Design review of a minibinder against a Lactobacillales FMN reductase-like protein

The starting design is a 64-residue minibinder that lays two helices and their adjoining loops against an NADPH-dependent FMN reductase-like domain-containing protein from Lactobacillales. All structures and binding outcomes here are computed, not measured.

Target sequence, possibly one domain of the protein: MKFVNATHRNENDKRVFLNASKNVGGKTSLMAKDFFGNLTYQQVNLADYDIPQVGKGTREYDQVWNQVKNADVLLIGTPIYWSDVSGYLKTFMDHLDVNDDLKGADFYVIAQGMAIDQSEAVNTIYGSLSHFASRFGMHFVGIASNEKEVAQLNEQLQ

Starting design: SIEYTEEEQEVLDKEYELQKEEGYTDEEIEDDFAYTYEYFKRKGFDFPPSLLEVYKKYKEYNNN

Structure prediction before any mutation:
């Protein structure tokens, strides 16, 4: 896995937490709160929006994208399912069209939960999300899969 | 139906257990498995090593 240093540490940065967990007030959201600390951020819950599988229209996809675009700091939080991201996030990712809306953003990931093979799951999630980061010109800063790693990534925001 | 080995079935059973703890139904879990297969194919991502044989058998069954 290859990560880069964060570039956004300003008080007025636009910070977005894109929550891919079905449990909008669950452990993934608590880890996101710990990640941001006292910094303000906008939480966007994929589970609150009606986004169809690819090939079945877009419905509320644009409502999610309009909240994410132009973020200086983007955090994606996802549980681990099938050694990868959640179905909510897979569906969202299938609607992506490359654009400049996130160019230069600092990108962070929380991969929450138990997997059959934790190292494999983190590597799989990195592979999927490094492609997203690369296509959108973002700086992939890190993945945290536990509270200690969340605290380490928080240091990048300071 | 697809004939998984005991080891393959343990992987599937554990995954179902994990997702059911989060409130998903069997149908939702099965749909996510199928969607994950198509997602990896569309994106050109490598399948997780622990799921390679499971997905290979899934592909063979659904191509018949």
């Amino acid at each position: 896995m290859k990560f880069v240093n964060a570039t956004h540490r300003n008080e007025n940065d636009k910070r977005v937490f894109l929550n891919a967990s079905k449990n909008v007030g669950g452990k993934t959201s608590l880890m996101a709160k710990d990640f941001f600390g006292n910094l303000t951020y906008q939480q966007v819950n994929l589970a609150d929006y009606d986004i169809p599988q690819v090939g079945k229209g877009t419905r509320e996809y644009d409502q999610v994208w309009n909240q994410v675009k132009n973020a200086d700091v983007l955090l994606i939080g996802t549980p681990i399912y099938w050694s990868d991201v959640s179905g909510y996030l897979k569906t969202f990712m299938d609607h992506l069209d490359v654009n400049d809306d996130l160019k230069g953003a600092d990108f962070y990931v929380i991969a929450q939960g138990m997997a059959i093979d934790q190292s494999e799951a983190v590597n799989t999630i990195y592979g999927s999300l490094s492609h997203f980061a690369s296509r959108f010109g973002m700086h992939f800063v890190g993945i945290a899969s536990n509270e200690k790693e969340v605290a380490q990534l928080n240091e990048q925001l300071q | 139906s697809i004939e998984y080995t005991e080891e393959e079935q343990e992987v599937l059973d554990k995954e179902y257990e994990l997702q059911k703890e989060e409130g998903y139904t069997d149908e939702e879990i099965e749909d996510d498995f199928a969607y994950t297969y198509e997602y990896f194919k569309r994106k050109g991502f490598d399948f997780p090593p622990s799921l390679l044989e499971v997905y290979k058998k899934y592909k063979e069954y659904n191509n018949n």

The binder surrounds target Trp82 with Leu12, Glu15 and Tyr16 from helix 1, Asp32 and Phe33 from helix 2, and Leu51 from the loop that follows. Helix 1 also covers target Tyr81, Met114 and Ile116, while helix 2 runs past target Lys90 and Asp94. The turn between the helices meets target Lys22, and the loop after helix 2 meets target Glu120.

Each step makes one or two swaps in the parent sequence, meaning the best design up to that point. Residues belong to the binder unless marked as the target's.

Step 1. Gly23 goes to Tyr and Ser50 to Asp. In their separate loops, Gly23 hydrogen-bonds through its backbone to target Lys22, and Ser50 through backbone and side chain to target Glu120. By the model's reckoning, the variant is a far weaker binder than the parent sequence, and it is dropped. It cannot be placed reliably on the target. Asp may repel target Glu120, or the turn may need glycine's flexibility, but the two effects cannot be separated.

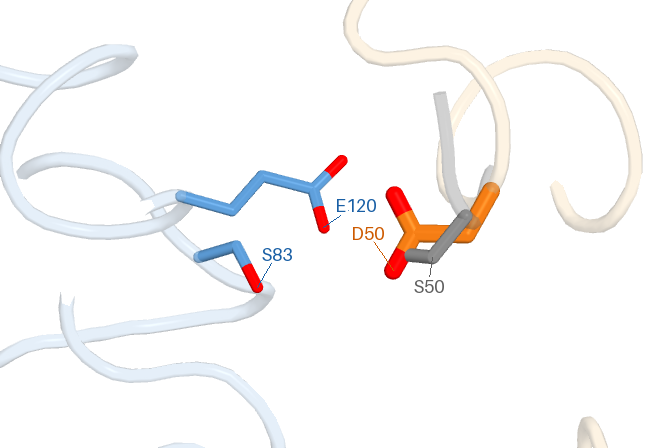
Ser50 to Asp beside target Ser83 and Glu120, with the old side chain gray, the new one orange and target residues blue. Here and below, any dashes link polar atoms that lie close in one sampled model; some don't hold up in repeat predictions, and the text doesn't count them.

Step 2. Glu22 goes to Gln at the end of helix 1, where the glutamate only grazes target Lys22, Asn23 and Tyr81. Following the swap, the modelled complex is about equally stable, so the parent sequence stands. Gln22 brushes target Tyr81. Elsewhere, Tyr24 and Tyr35 gain hydrogen bonds while Asp32 loses its links to target Trp82 and Lys90. The charge at this peripheral position seems to matter little.

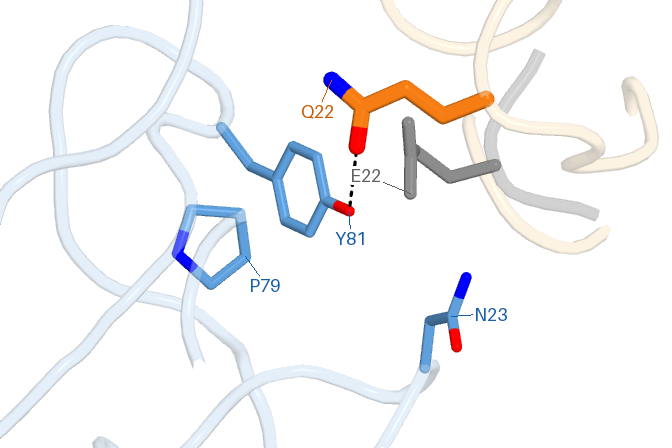
Glu22 to Gln, with target Asn23, Pro79 and Tyr81.

Step 3. Gln19 goes to Leu in helix 1, where the glutamine rests against target Tyr81. In the prediction, the swap appears to compromise binding, and it is not kept. No dependable arrangement emerges to show why, though a branched hydrocarbon may fit beside that ring less well than a slender polar amide.

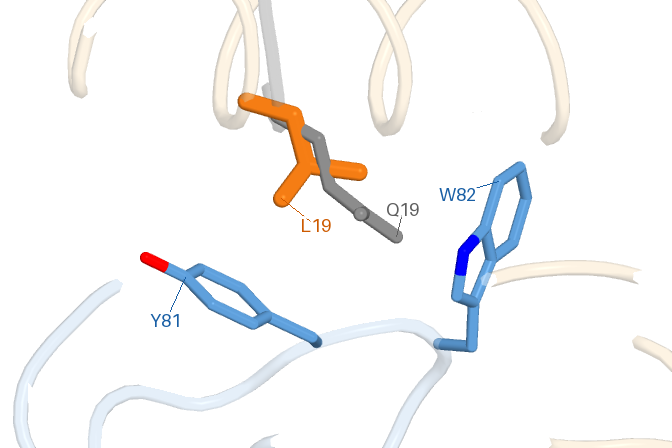
Gln19 to Leu, with target Tyr81 and Trp82.

Step 4. Pro48 goes to Ser in the loop after helix 2, where the proline ring lies against target Ser83 and Glu120. The model makes this variant a much weaker binder than the parent sequence, so Pro48 stays. The variant's position on the target is uncertain. Proline probably both fills space and stiffens the loop that presents Ser50 to target Glu120, and serine would do neither well.

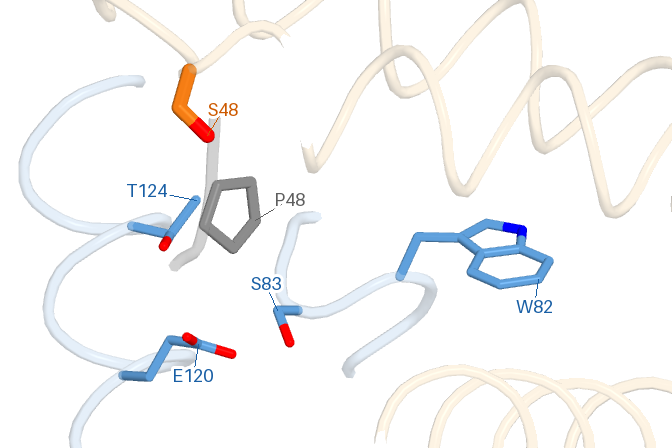
Pro48 to Ser, overlaid on the parent's pose, with target Trp82, Ser83, Glu120 and Thr124.

Step 5. Tyr35 goes to Ala in helix 2. The tyrosine touches target Gln53, Lys90 and Thr91 and hydrogen-bonds to target Asp94. Following the swap, the computed complex is less stable, and Tyr35 is retained. Ala35 makes no consistent contact, and Asp32 loses its bonds to target Trp82 and Lys90, although Thr36 now reaches that tryptophan. A methyl group is presumably too short to replace the ring and its hydroxyl.

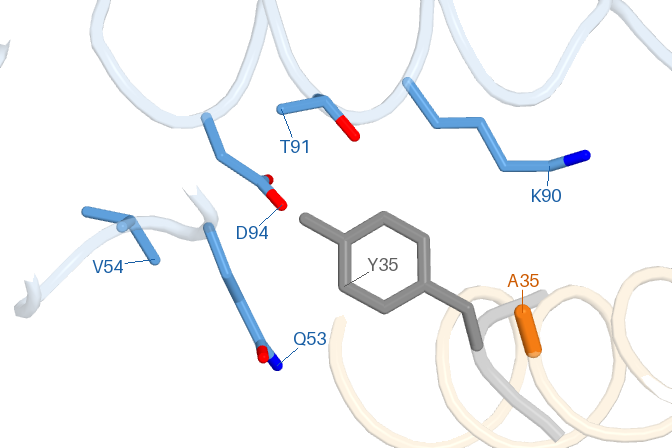
Tyr35 to Ala, with target Gln53, Lys90, Thr91 and Asp94.

Step 6. Phe45 goes to Tyr and Pro49 to Ile, both in the loop after helix 2. Phe45 leans on target Ser128 and His131, and Pro49 on target Glu120. As modelled, the pair appears to compromise binding severely and is discarded. The predicted placement is too doubtful to give new contacts. The added hydroxyl could crowd the target, or isoleucine could reshape the loop, but neither swap is tested alone.

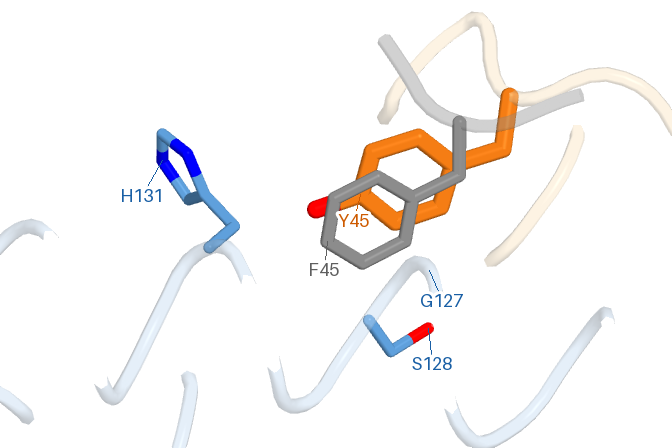
Phe45 to Tyr, with target Gly127, Ser128 and His131.

Step 7. Leu18 goes to Phe in helix 1, where the leucine contacts target Met114. By the model's reckoning, the variant is a stronger binder, and it becomes the parent sequence. Phe18 spans target Met114, Ala115 and Ile116. Tyr35 adds a contact with target Gly87 and a hydrogen bond to target Thr91, and Ser50 reaches target Ile116, while Asp32 lets go of target Trp82 and Lys90. The broader ring likely covers this hydrophobic stretch more fully than leucine does.

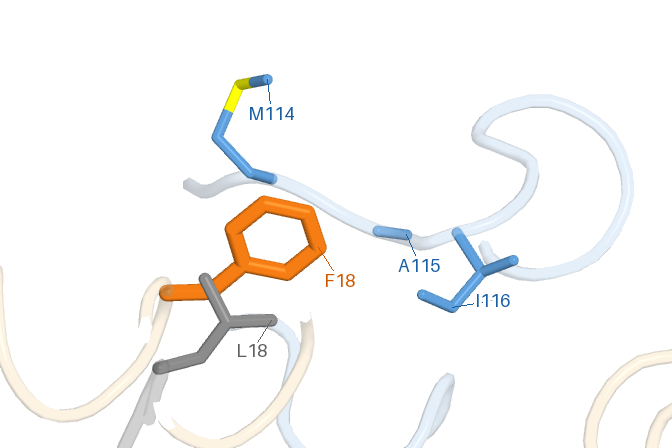
Leu18 to Phe, with target Met114, Ala115 and Ile116.

Step 8. Glu15 goes to Gln in helix 1. The glutamate lies against target Trp82 and hydrogen-bonds to its backbone. After the swap, the predicted complex is about as stable as before, and Glu15 stays. Gln15 preserves these interactions and also touches target Tyr81, while other contacts come and go. An amide can make the backbone bond too, which suggests that hydrogen bonding matters more here than charge.

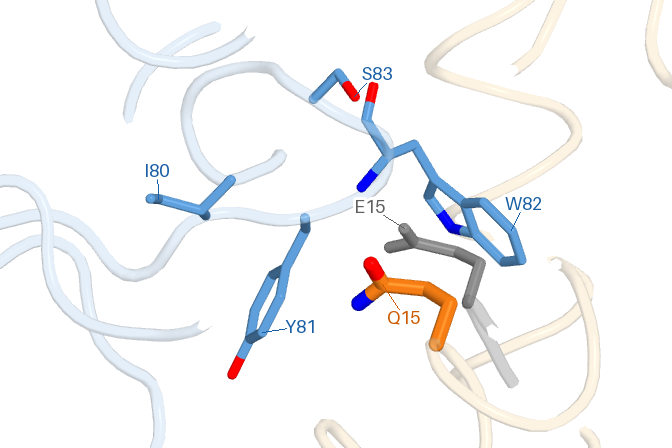
Glu15 to Gln, with target Ile80, Tyr81, Trp82 and Ser83.

Step 9. Glu22 goes to Pro and Phe40 to Met. Glu22 skims target Tyr81 and Gln112, while Phe40 in helix 2 sits against target Asp84 and Thr124. In the calculation, the swaps appear to weaken binding greatly, and neither is kept. The model finds no convincing way to seat the variant. Proline may distort the end of helix 1, and flexible methionine may be a poor substitute for a flat ring, so either could be responsible.

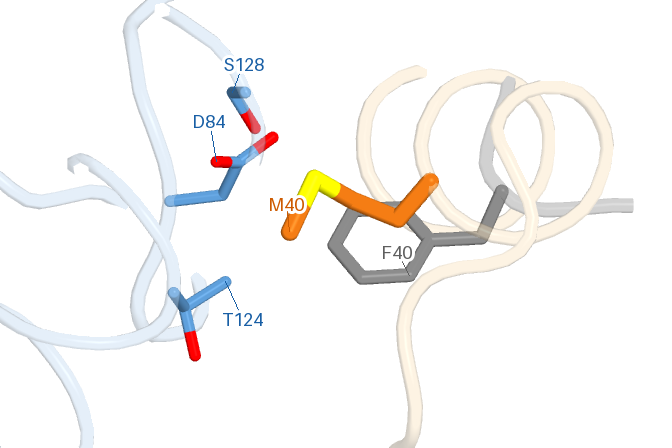
Phe40 to Met, overlaid on the parent's pose, with target Asp84, Thr124 and Ser128.

Step 10. Phe33 goes to Leu and Pro49 to Arg. Phe33 meets target Trp82 from helix 2, and Pro49 touches target Glu120. The model rates the variant about as good a binder as the parent sequence, which is unchanged. Leu33 still contacts target Trp82, and Arg49 hydrogen-bonds to target Glu120 through its backbone, with no salt bridge. Each position keeps its partner, which may explain why the pair is tolerated.

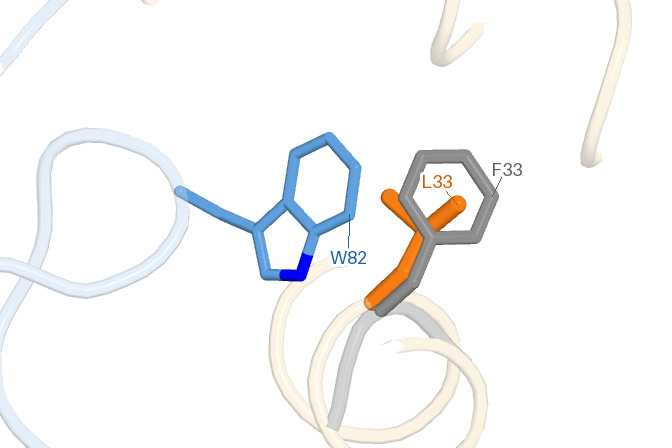
Phe33 to Leu, with target Trp82.

Step 11. Tyr24 goes to His and Tyr39 to Ser. From the turn, Tyr24 touches target Lys22 and Tyr81 and hydrogen-bonds to the latter, while Tyr39 in helix 2 covers target Lys90 and Asp94. Following these swaps, the modelled complex is far more stable, and both enter the parent sequence. His24 keeps the tyrosine's interactions, and Ser39 touches only target Lys90. The contacts do not explain so large a gain. Smaller polar side chains may sit more easily by these charged residues, but neither swap can be credited alone.

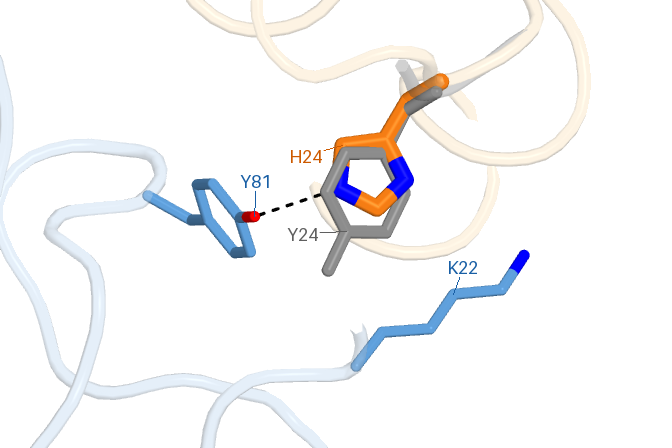
Tyr24 to His, with target Lys22 and Tyr81.

Step 12. Leu12 goes to Tyr in helix 1, where the leucine flanks target Trp82. In the prediction, the swap appears to impair binding, so Leu12 remains. Tyr12 still touches the tryptophan, but Tyr16 and Ile29 lose their contacts with it, while Glu22, Gly23 and Asp32 gain interactions with the target. The larger side chain probably disturbs its neighbours' fit around the indole ring.

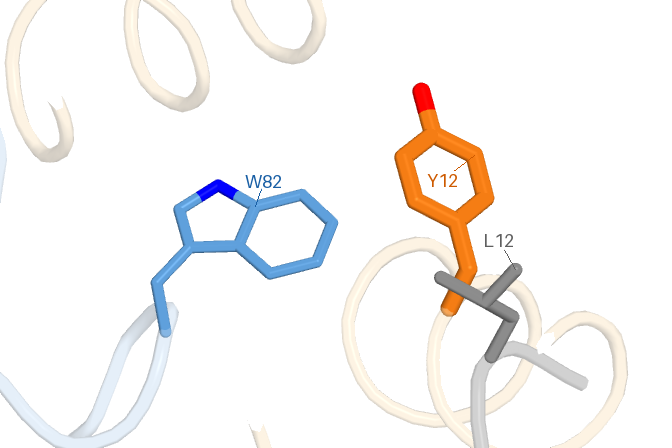
Leu12 to Tyr, with target Trp82.

Step 13. Phe45 goes to Lys in the loop after helix 2, where the ring now rests on target Ser128. The variant is computed to be a stronger binder and takes over as the parent sequence. Lys45 makes only glancing contact with target Gly127 and Ser128. Across the interface, Phe18 leaves target Met114 and Ala115 for target Pro79, Tyr81 and Gln112. The benefit may be indirect, with a flexible, water-friendly residue at the edge letting the binder settle differently.

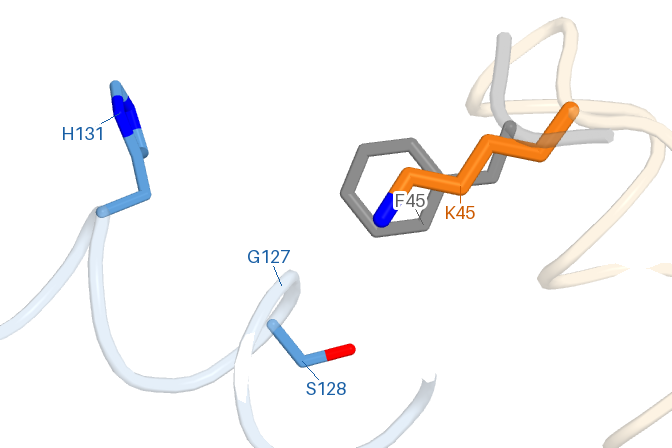
Phe45 to Lys, with target Gly127, Ser128 and His131.

Step 14. Asp31 goes to Pro within helix 2, at a position with no regular target contact. Following the swap, the predicted complex is much less stable, and the variant is set aside. Its binding geometry is unresolved. Proline lacks the backbone NH that a helix needs, so it probably disrupts the segment carrying Asp32, Phe33 and Tyr35.

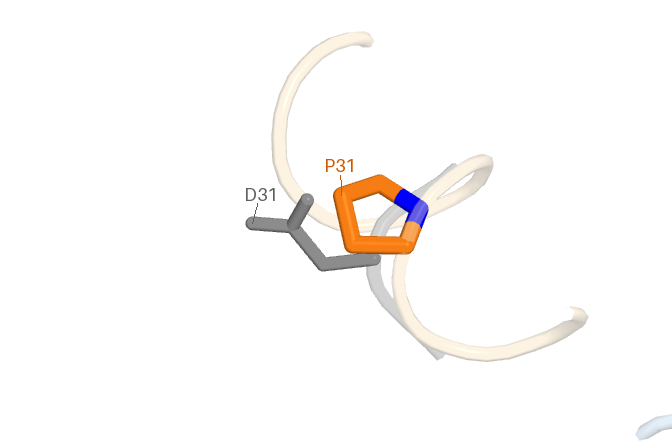
Asp31 to Pro, with no target residue near enough to draw.

Step 15. Tyr16 goes to Leu in helix 1, where the tyrosine lies against target Trp82. As computed, the swap appears to reduce binding, and it is not carried forward. Leu16 has no lasting hold on the target. Leucine seems to lack the reach and aromatic face needed to close this side of the pocket around the tryptophan.

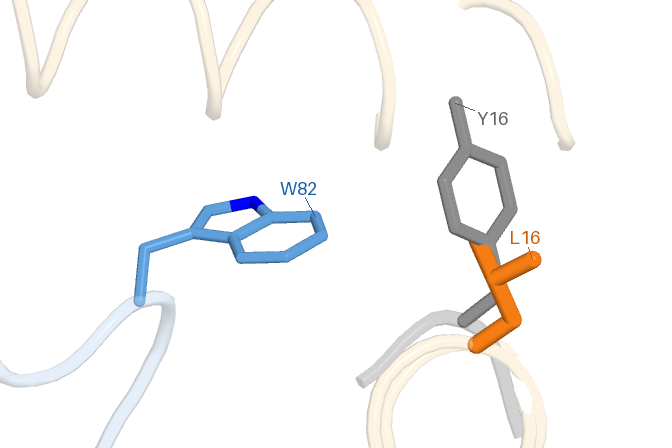
Tyr16 to Leu, with target Trp82.

Step 16. Glu15 goes to Met. In the parent sequence, this helix 1 glutamate touches target Tyr81 and Trp82 and hydrogen-bonds to the latter's backbone. By the model's estimate, the variant is a weaker binder, so Glu15 is kept. Met15 contacts target Trp82 and Ile116, and Lys14 reaches target Met114, but the backbone bond is gone. Since Gln kept that bond at no evident cost, its loss is the likely cause.

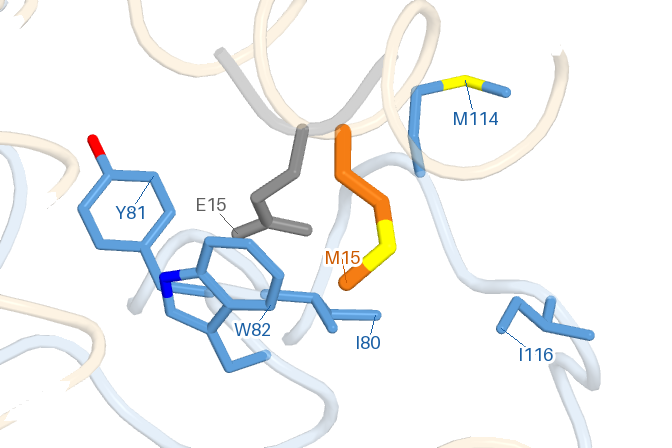
Glu15 to Met, with target Tyr81, Trp82, Met114 and Ile116.

Step 17. Glu22 goes to Leu and Phe33 to Met. Glu22 now hydrogen-bonds to target Ser21 and rests on target Tyr81, while Phe33 adjoins target Trp82. Following the swaps, the modelled complex is far less stable, and both are rejected. No trustworthy contacts can be read from it. Leucine cannot make the glutamate's hydrogen bond, and methionine may support the tryptophan less well than Phe or Leu, but their shares of the loss are unknown.

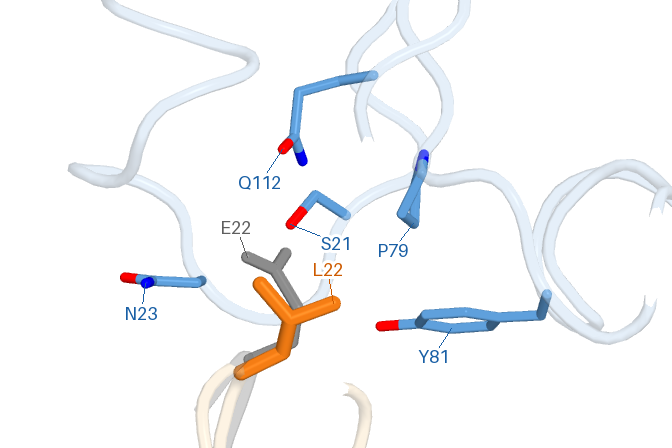
Glu22 to Leu, overlaid on the parent's pose, with target Ser21, Asn23, Tyr81 and Gln112.

Step 18. Asp32 goes to Asn in helix 2, where the aspartate hydrogen-bonds to target Trp82 and the backbone of target Gly87. In the prediction, the swap appears to compromise binding, and Asp32 stays. Asn32 loses these bonds and only brushes target Tyr81 and Trp82. The carboxylate is probably the better acceptor here, although Asp32 lost its tryptophan bond without net harm in steps 2 and 7, so its value may depend on how the binder sits.

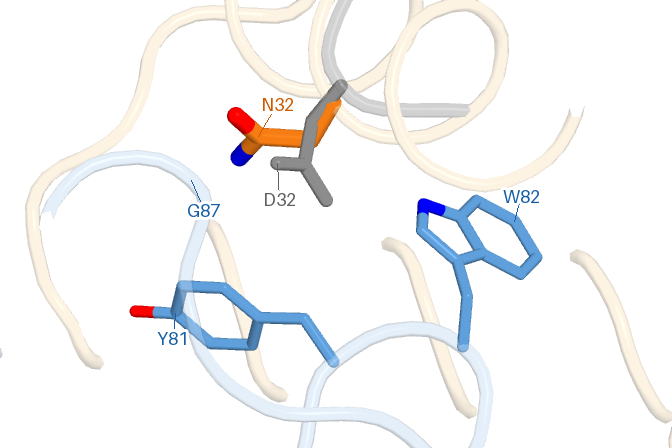
Asp32 to Asn, with target Tyr81, Trp82 and Gly87.

The best design is the one from step 13, carrying Leu18 to Phe, Tyr24 to His, Tyr39 to Ser and Phe45 to Lys. It is predicted to bind far better than the starting design.

Final sequence: SIEYTEEEQEVLDKEYEFQKEEGHTDEEIEDDFAYTYESFKRKGKDFPPSLLEVYKKYKEYNNN

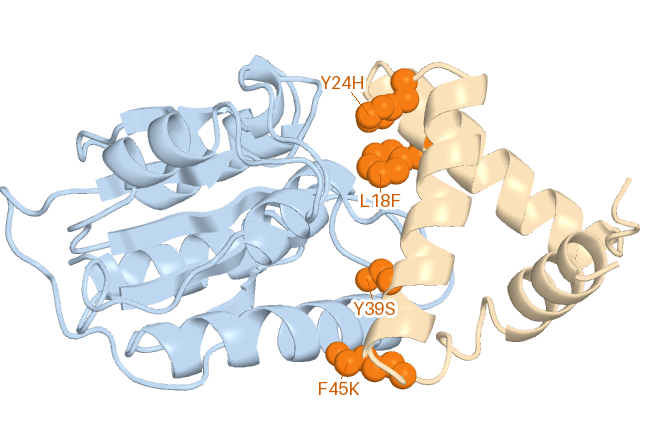
The whole final complex, with the target pale blue, the binder pale orange and the side chains that differ from the start as orange spheres.

The predictions favor a binder that fits closely around target Tyr81 and Trp82. That means Leu rather than Tyr at position 12, an aromatic ring at 16, Gln rather than Leu at 19, and a hydrophobic Phe or perhaps Leu at 33. Hydrogen-bond acceptors complete the site, with Glu or Gln at 15 and Asp at 32. Nearby, Phe is preferred to Leu at 18, and Tyr35 supplies the reach to target Gln53, Lys90 and Thr91.

Around this core, the predictions favor polar residues in place of large aromatics at some positions: His24 and Ser39 as a pair, and Lys45 on its own. They also favor keeping Pro48 in the loop that meets target Glu120. They argue against proline inside helix 2, shorter side chains at 16 or 35, and a nonpolar residue at 15. Gly23, Phe40 and Ser50 are prudent to keep, as is a polar residue at 22, though the losses at those positions come only from paired swaps.